# Shaping an antibody against a cysteine rich repeat protein

The target is a cysteine rich repeat protein from Bauldia sp., possibly a single domain of it.

Target sequence: MAAAIFALCGLLGATGLHAETIGYGQAIRTLTSACGADLQRNCSGVKPGGGAIQACMAKHKADVSPNCIATVQVVFDLIAKRAEAQAAAPSLCANDARRHCSEFREGNARVLRCLIRPDIYRGVSKKCKQALTDAGWD

The binder is an antibody Fv with heavy (HC) and light (LC) chains.

Starting sequences: VH: EVQLQESGPSLVKPSQTLSLTCSVTGVSIGNELWNWIRKFPGNKFEYMGYIFDFIFEKYNPSLKSRISFTRDTSKNQFYLKLNSVTTEDTATYYCAIIGLVIWGAGTTVTVSS VL: DVVMTQSPVSLPVSLGDQASISCRSSQSLVSSNGNTYLHWFLQKPGQSPKLLIYKVSIRFSGVPDRFSGSGSGTDFTFKISRVEAEDLGVYFCFQSLQGHKTFGGGTKLEIK

Structure prediction before any mutation:
Amino acid sequence: MAAAIFALCGLLGATGLHAETIGYGQAIRTLTSACGADLQRNCSGVKPGGGAIQACMAKHKADVSPNCIATVQVVFDLIAKRAEAQAAAPSLCANDARRHCSEFREGNARVLRCLIRPDIYRGVSKKCKQALTDAGWD
Amino acid sequence: EVQLQESGPSLVKPSQTLSLTCSVTGVSIGNELWNWIRKFPGNKFEYMGYIFDFIFEKYNPSLKSRISFTRDTSKNQFYLKLNSVTTEDTATYYCAIIGLVIWGAGTTVTVSS
Amino acid sequence: DVVMTQSPVSLPVSLGDQASISCRSSQSLVSSNGNTYLHWFLQKPGQSPKLLIYKVSIRFSGVPDRFSGSGSGTDFTFKISRVEAEDLGVYFCFQSLQGHKTFGGGTKLEIK
Repeated sequence: MAAAIFALCGLLGATGLHAETIGYGQAIRTLTSACGADLQRNCSGVKPGGGAIQACMAKHKADVSPNCIATVQVVFDLIAKRAEAQAAAPSLCANDARRHCSEFREGNARVLRCLIRPDIYRGVSKKCKQALTDAGWD
Repeated sequence: EVQLQESGPSLVKPSQTLSLTCSVTGVSIGNELWNWIRKFPGNKFEYMGYIFDFIFEKYNPSLKSRISFTRDTSKNQFYLKLNSVTTEDTATYYCAIIGLVIWGAGTTVTVSS
Repeated sequence: DVVMTQSPVSLPVSLGDQASISCRSSQSLVSSNGNTYLHWFLQKPGQSPKLLIYKVSIRFSGVPDRFSGSGSGTDFTFKISRVEAEDLGVYFCFQSLQGHKTFGGGTKLEIK
């Protein structure tokens, strides 16, 4: 539990800020590690996409290991927190965007790309820097 | 822009199954946590649970064996089924995404004889 | 389960008054990283709920600065410094720390 979170923070440690969220790619790796045996045992040969893995895992839900179930719950909570963080980041960075990226409209993806430029990011507030890290945009 | 719209019956008889649909535009449903929430008369909200891409569901314990969620990616729709309804299931039902930032308009369901 | 207790149930005010709403949780809402997952929603008549305050005190985009939130651990307060007619509706606190998320019972803000 704690080791997985610390490993994610260490791998992402670009500025010493730590995300309380994970991206889709890290989520898949974590789930593969914890649930791989359950997938092979119950859903071997099922091709991803169209809900096929989900349908297969639902069919075999009683045979899924306790570790896999626990890991799924943690990972889904972290994905949900990332979604919340992505929704909140424009608000948390509004002042920084006006100060440093005024040629772009607020809430625009171009504004967020501007804020992460190294020459701009250096002057971005700590509140906004943390918001970008939690959103997975740094 | 992302939009959610609930649909289904406005009146259901006790002991029947309530079936609701959340139709989604502006985002593909494959990589999101999809939530159902209901609001009872008297302004009391109840979080009903979620479904995610690997068919991992988490349901409110109070709804246990009565509730299930499904989805159809080809139609970009999420579904709620609630079995064995009683008058206490009369509520406005909402679907929501992005950590409950984006909500549907809600659909009111009355359970009555 | 985390129980969210909100008071008062009804809050009659005059326009221009200060309004204050209390929310208590049965468990700490602080994550292992120190974030506090307590939020405030407003539902105006005939509308879907809208997020006003994120993680205790952070105003969401477009929310006027007369709205504020404070608190820690299990005790939280939402305030409106000067109530306007557009602020009327039902306010809810909401916790998202646990996978099973819970709402407060709501506070109806209405004109005296």

The site is mostly helical, mixing nonpolar residues such as I28, F76 and L92 with charged D77, K81 and E84. Loops contribute E20 and the glycine-rich stretch from P48 to G51.

Binder residues carry HC or LC, and unprefixed residues are the target's. Numbering is sequential along each chain. Every binding verdict, like every structure, comes from a prediction of the interface rather than a measurement. Each trial mutates the template, meaning the best design so far.

## Trial 1

What happens when HC I55W/G99K enlarges a CDR-H2 side chain and adds charge to CDR-H3? The variant underperforms in silico. Neither it nor the starting design docks reliably, so contacts cannot say why.

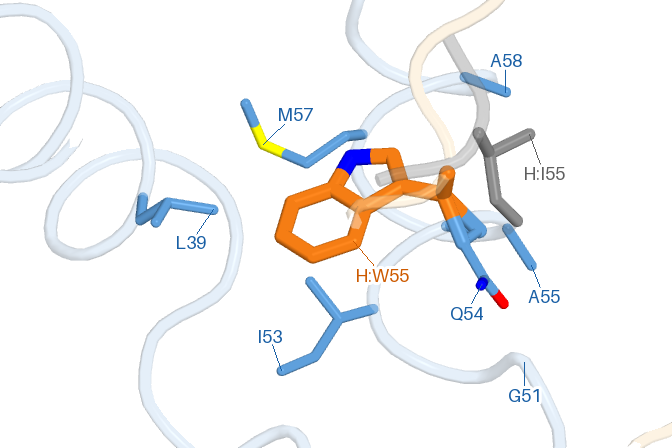
HC I55W, old side chain gray and new orange, with target residues including I53, Q54 and M57 in blue. In every panel, a dashed line is a polar contact in that particular model; the text counts only contacts that most of the models share.

## Trial 2

What about replacing phenylalanines in CDR-H2 and CDR-L2, with HC F54H/LC F60G? This pair also underperforms in silico. Both mutations reduce hydrophobic surface, but without a dependable pose we cannot tell whether that matters.

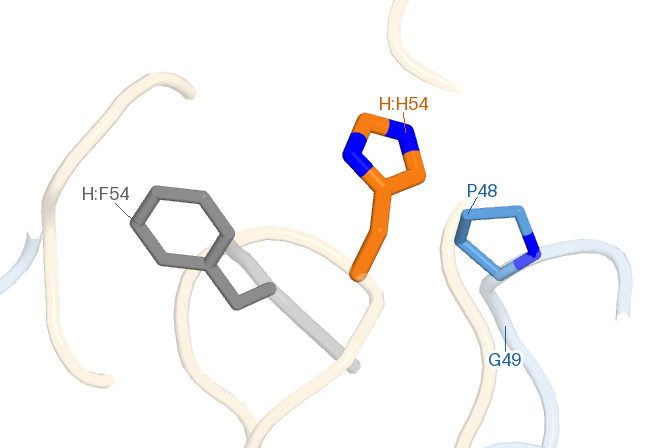
HC F54H near target P48 and G49, with the old binder laid onto the new pose.

## Trial 3

How does HC I55L/LC Y37W fare, rebranching a CDR-H2 side chain and enlarging a CDR-L1 ring? In silico, it underperforms. Its placement remains too uncertain to interpret, and the starting design stays the template.

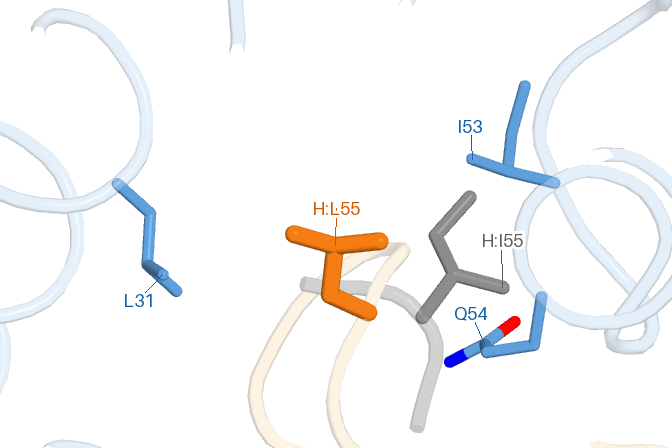
HC I55L near target L31, I53 and Q54, with the old binder overlaid on the new pose.

## Trial 4

What comes of putting hydroxyls into CDR-H2 and CDR-H3 with HC F54Y/L100S? The variant far outperforms the template in silico and replaces it.

A credible pose emerges, in which HC Y54 rests against G49 and their backbones share a hydrogen bond. Glycine, lacking a side chain, allows such close approach. HC S100 has no consistent partner, though shedding the leucine could matter, so neither mutation earns the credit alone.

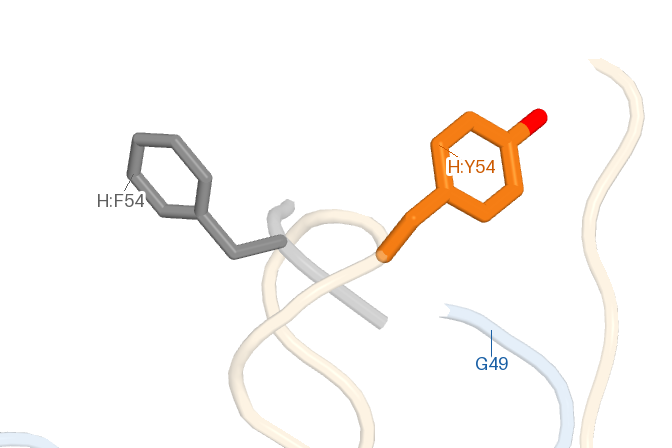
HC F54Y beside target G49, with the old binder laid onto the new pose.

## Trial 5

What if HC E57I/K58Y removes neighboring charges from CDR-H2? It draws roughly level in silico, and the template stands.

HC E57 hydrogen-bonds to the backbone of G50 and G51; isoleucine cannot, though its own backbone still bonds to Q54. The tyrosine gives up HC K58's salt bridge with D77 and contact with F76. Some nonpolar contacts elsewhere also go, but new hydrogen bonds, from HC G99 to A88 and LC N33 to A19, may compensate.

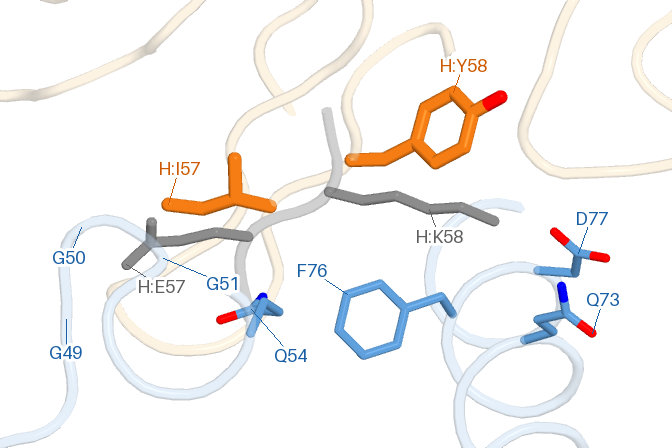
HC E57I/K58Y with target G50, G51, Q54, F76 and D77.

## Trial 6

And if that isoleucine accompanies a CDR-L1 mutation, as HC E57I/LC N33S? The design underperforms badly in silico. In the template, HC E57 holds the glycine loop and LC N33 touches E20; the variant has no reliable placement. Losing the loop hydrogen bonds without compensation is a plausible cause.

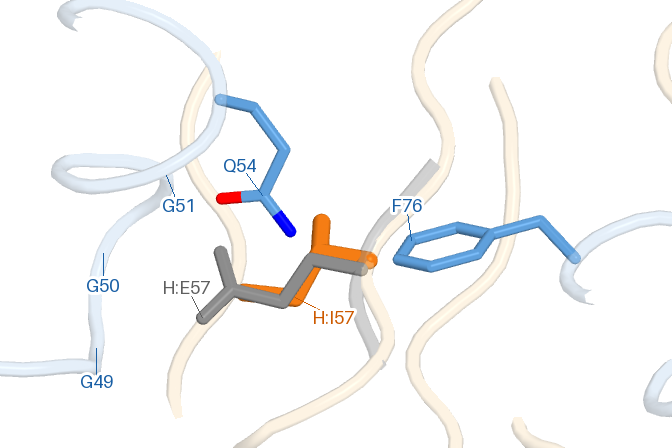
HC E57I laid onto the template's pose, near target G49, G50, G51 and Q54.

## Trial 7

Where does HC G30S/LC N33S land, with serines in CDR-H1 and CDR-L1? About even with the template in silico, so it is not kept. LC S33 preserves the contact with E20 and adds a hydrogen bond to it. HC position 30 has no lasting contact either way, while HC L33 loses touch with I79.

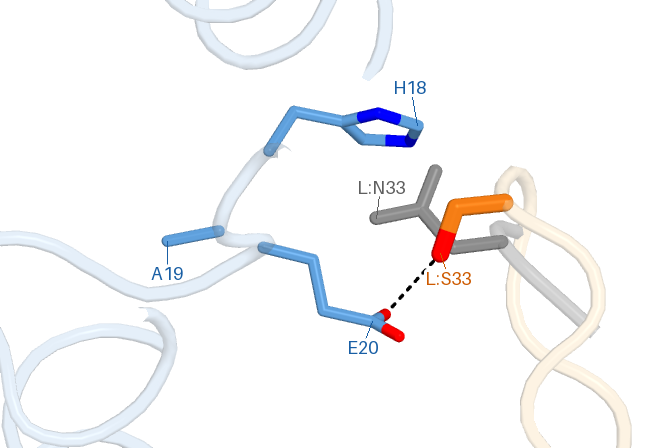
LC N33S beside target H18, A19 and E20.

## Trial 8

What if we instead neutralize a CDR-H1 acid, with HC E32N/LC N33S? This design outperforms in silico and becomes the template.

LC S33 again hydrogen-bonds to E20, a natural pairing of hydroxyl and carboxylate. HC position 32 engages nothing steadily before or after, yet CDR-H3 contacts rearrange. HC I98 trades A87 for E84, HC G99 bonds to A88 backbone to backbone, and HC S100 replaces HC V101 against A87. Comparison with trial 7 hints that HC E32N helps indirectly, although it is never tested alone.

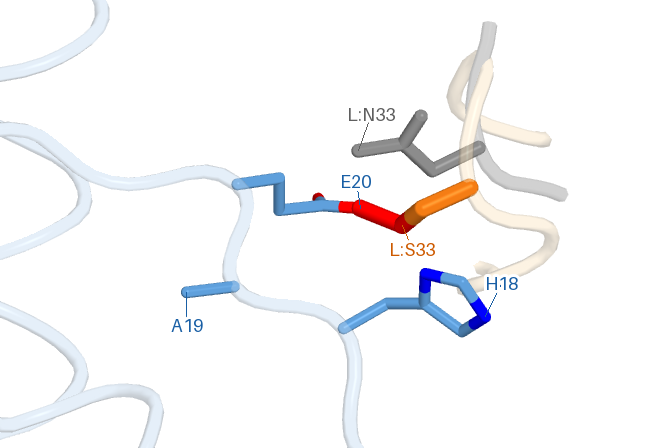
LC N33S with target E20 and neighboring H18 and A19.

## Trial 9

How does HC G99V/LC Y54F do, adding bulk to CDR-H3 and removing a framework hydroxyl? It underperforms by a wide margin in silico.

The valine loses the backbone bond to A88. The phenylalanine still lies against A88 and L92, but the tyrosine's hydrogen bond to E84 is gone. The pose shifts, and HC Y50 loses its hold on F76 and A80. Either mutation could be responsible.

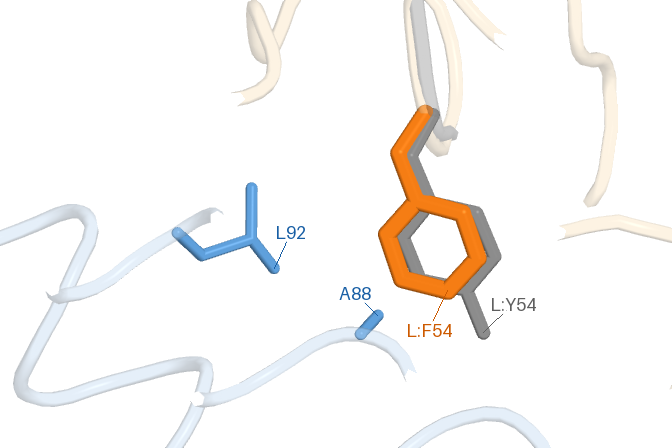
LC Y54F near target A88 and L92, with the old binder overlaid on the new pose.

## Trial 10

What follows from HC L33V/Y54F, which shortens a CDR-H1 side chain and restores a CDR-H2 phenylalanine? In silico, it underperforms heavily.

HC L33 reaches A80 and A83, whereas valine reaches only A83. HC F54 keeps the tyrosine's contacts with P48 and G49 and even adds a backbone bond to G49, while LC H39 loses its hydrogen bond to E84. The shorter reach may matter, but these modest changes hardly explain so large a drop.

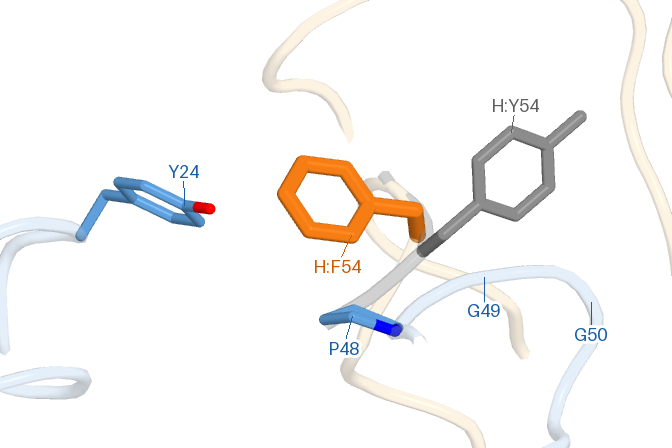
HC Y54F among target Y24, P48, G49 and G50.

## Trial 11

What does HC F56Y/LC Y37S do, adding a hydroxyl in CDR-H2 and removing a ring from CDR-L1? It underperforms sharply in silico and no longer docks convincingly.

The template's HC F56 nestles among Y24, A27, I28, L31, F76 and I79, a hydrophobic pocket where a hydroxyl is probably costly to bury. LC Y37 hydrogen-bonds to E20 and leans on K81, a span serine is unlikely to cover. The two effects cannot be separated.

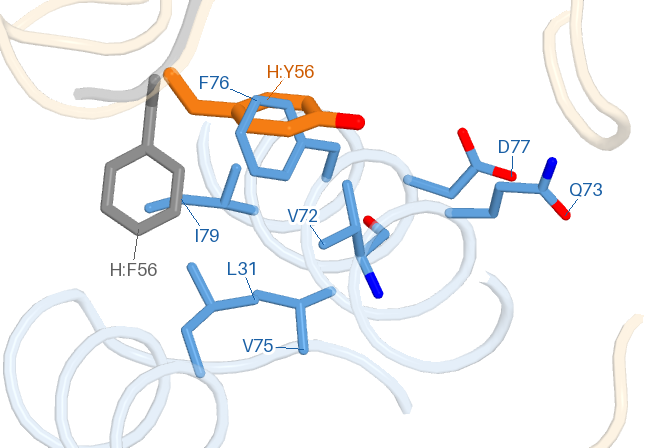
HC F56Y laid onto the template's pose, near target L31, V75, F76 and I79.

## Trial 12

What about HC F52Y/LC I58L, another CDR-H2 hydroxyl alongside an isomer swap in CDR-L2? The result is a near tie in silico, leaving the template in place. HC Y52 keeps the contacts with Y24 and I79, and LC L58 those with L92 and K127, although the LC H39 bond to E84 disappears. Both positions seem to tolerate close relatives.

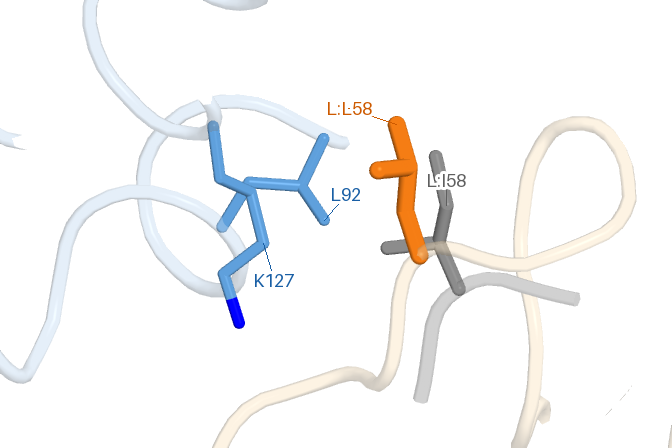
LC I58L beside target L92 and K127.

## Trial 13

How does HC E57I/LC G99S turn out, pairing the CDR-H2 isoleucine with a CDR-L3 serine? It greatly underperforms in silico, with no trustworthy pose. Isoleucine cannot reproduce the glutamate's bonds to G50 and G51, which may again go uncompensated. LC G99 only grazes D77, but its flexibility could matter too.

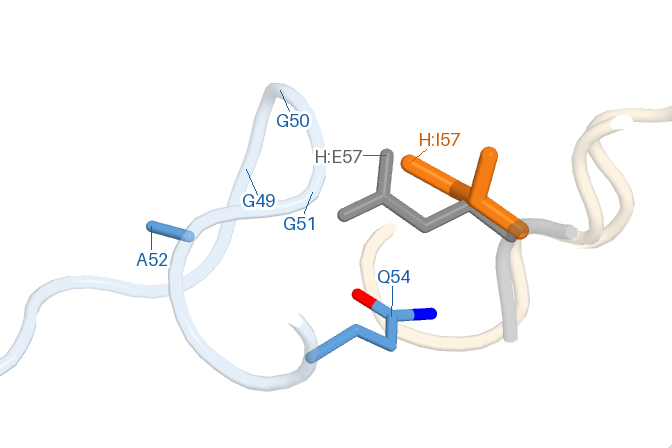
HC E57I overlaid on the template's pose, near target G50, G51, A52 and Q54.

## Trial 14

What happens when HC Y54F/LC S96Q removes a CDR-H2 hydroxyl and lengthens a CDR-L3 side chain? The variant underperforms severely in silico, and its placement becomes uncertain. In the template, HC Y54 covers P48 and G49, and LC S96 hydrogen-bonds to E84. Since phenylalanine keeps those loop contacts in trial 10, crowding by glutamine is a reasonable but unproven suspect.

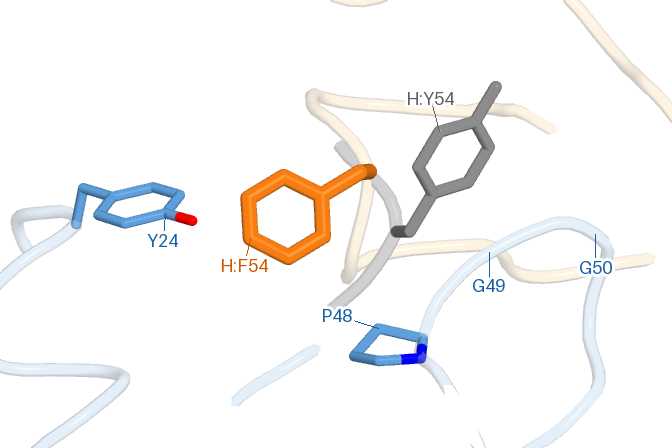
HC Y54F with target Y24 and loop residues P48 to G50.

## Trial 15

And if HC D53S/Y54G shrinks adjacent CDR-H2 residues? The design underperforms steeply in silico and finds no clear pose. HC D53 hydrogen-bonds to Y24 in the template, while HC Y54 sits against P48 and G49. Serine may fall short, and glycine removes the ring and probably loosens the loop.

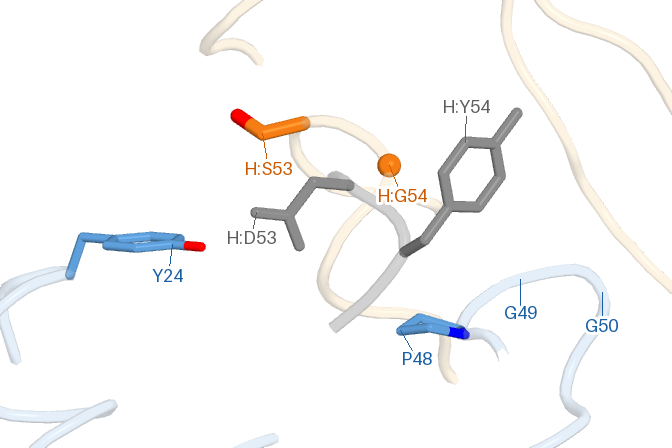
HC D53S/Y54G laid onto the template's pose, near target Y24, P48, G49 and G50.

## Trial 16

What results from replacing two CDR-H2 tyrosines, with HC Y50I/Y59D? This pair underperforms by a large margin in silico.

HC Y50 hydrogen-bonds to the backbone of F76 and touches A80; isoleucine merely rests against F76. HC Y59 brushes G50 and G51, whereas aspartate finds no steady partner. The pose shifts and HC D53 parts from Y24, suggesting that one or both tyrosines help align the loop.

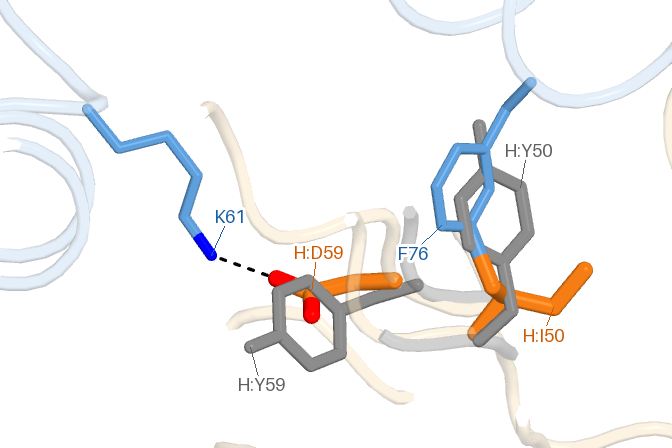
HC Y50I/Y59D near target K61 and F76, with the old binder laid onto the new pose.

## What does this target want?

The best design comes from trial 8 and carries HC E32N/F54Y/L100S with LC N33S. It far outperforms the start in silico, and its predicted interface is moderately confident.

Final sequences: VH: EVQLQESGPSLVKPSQTLSLTCSVTGVSIGNNLWNWIRKFPGNKFEYMGYIFDYIFEKYNPSLKSRISFTRDTSKNQFYLKLNSVTTEDTATYYCAIIGSVIWGAGTTVTVSS VL: DVVMTQSPVSLPVSLGDQASISCRSSQSLVSSSGNTYLHWFLQKPGQSPKLLIYKVSIRFSGVPDRFSGSGSGTDFTFKISRVEAEDLGVYFCFQSLQGHKTFGGGTKLEIK

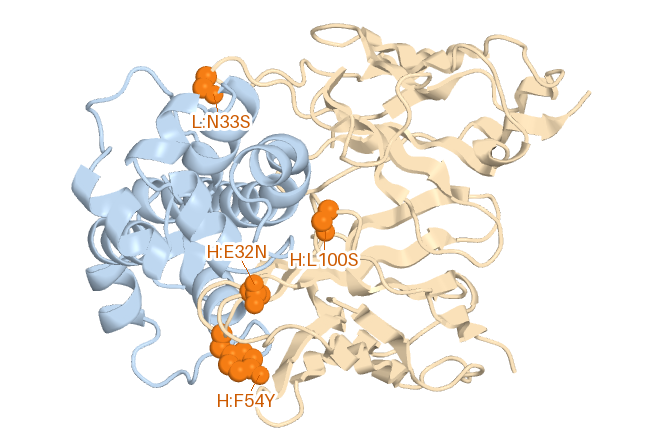
The final complex, target pale blue and binder pale orange, with side chains that differ from the start as orange spheres.

The predictions favor an aromatic CDR-H2, with HC F56 in the hydrophobic pocket, HC Y54 against P48 and G49, and HC Y50 bonded to the F76 backbone. Charged neighbors complete the patch: HC D53 meets Y24, HC E57 the glycine loop, and HC K58 the acid D77. Further along the helix bearing D77, they favor leucine at HC 33 and small residues at HC 99 and 100, beside A88 and A87.

On the light chain, they favor hydrogen-bond donors around the target's acids: LC S31, S33, N35 and Y37 for E20, and LC H39, Y54 and S96 for E84. LC K55 pairs with D134, while nonpolar LC I58 and LC F60 cover L92.

Close substitutes appear tolerated at HC 52 and LC 58. Although paired mutations leave individual blame uncertain, the predictions disfavor stripping donors from E20 or E84, adding polarity to the pocket, enlarging HC G99 or LC S96, trimming the CDR-H2 rings, and giving up the bonds of HC E57 with nothing in return.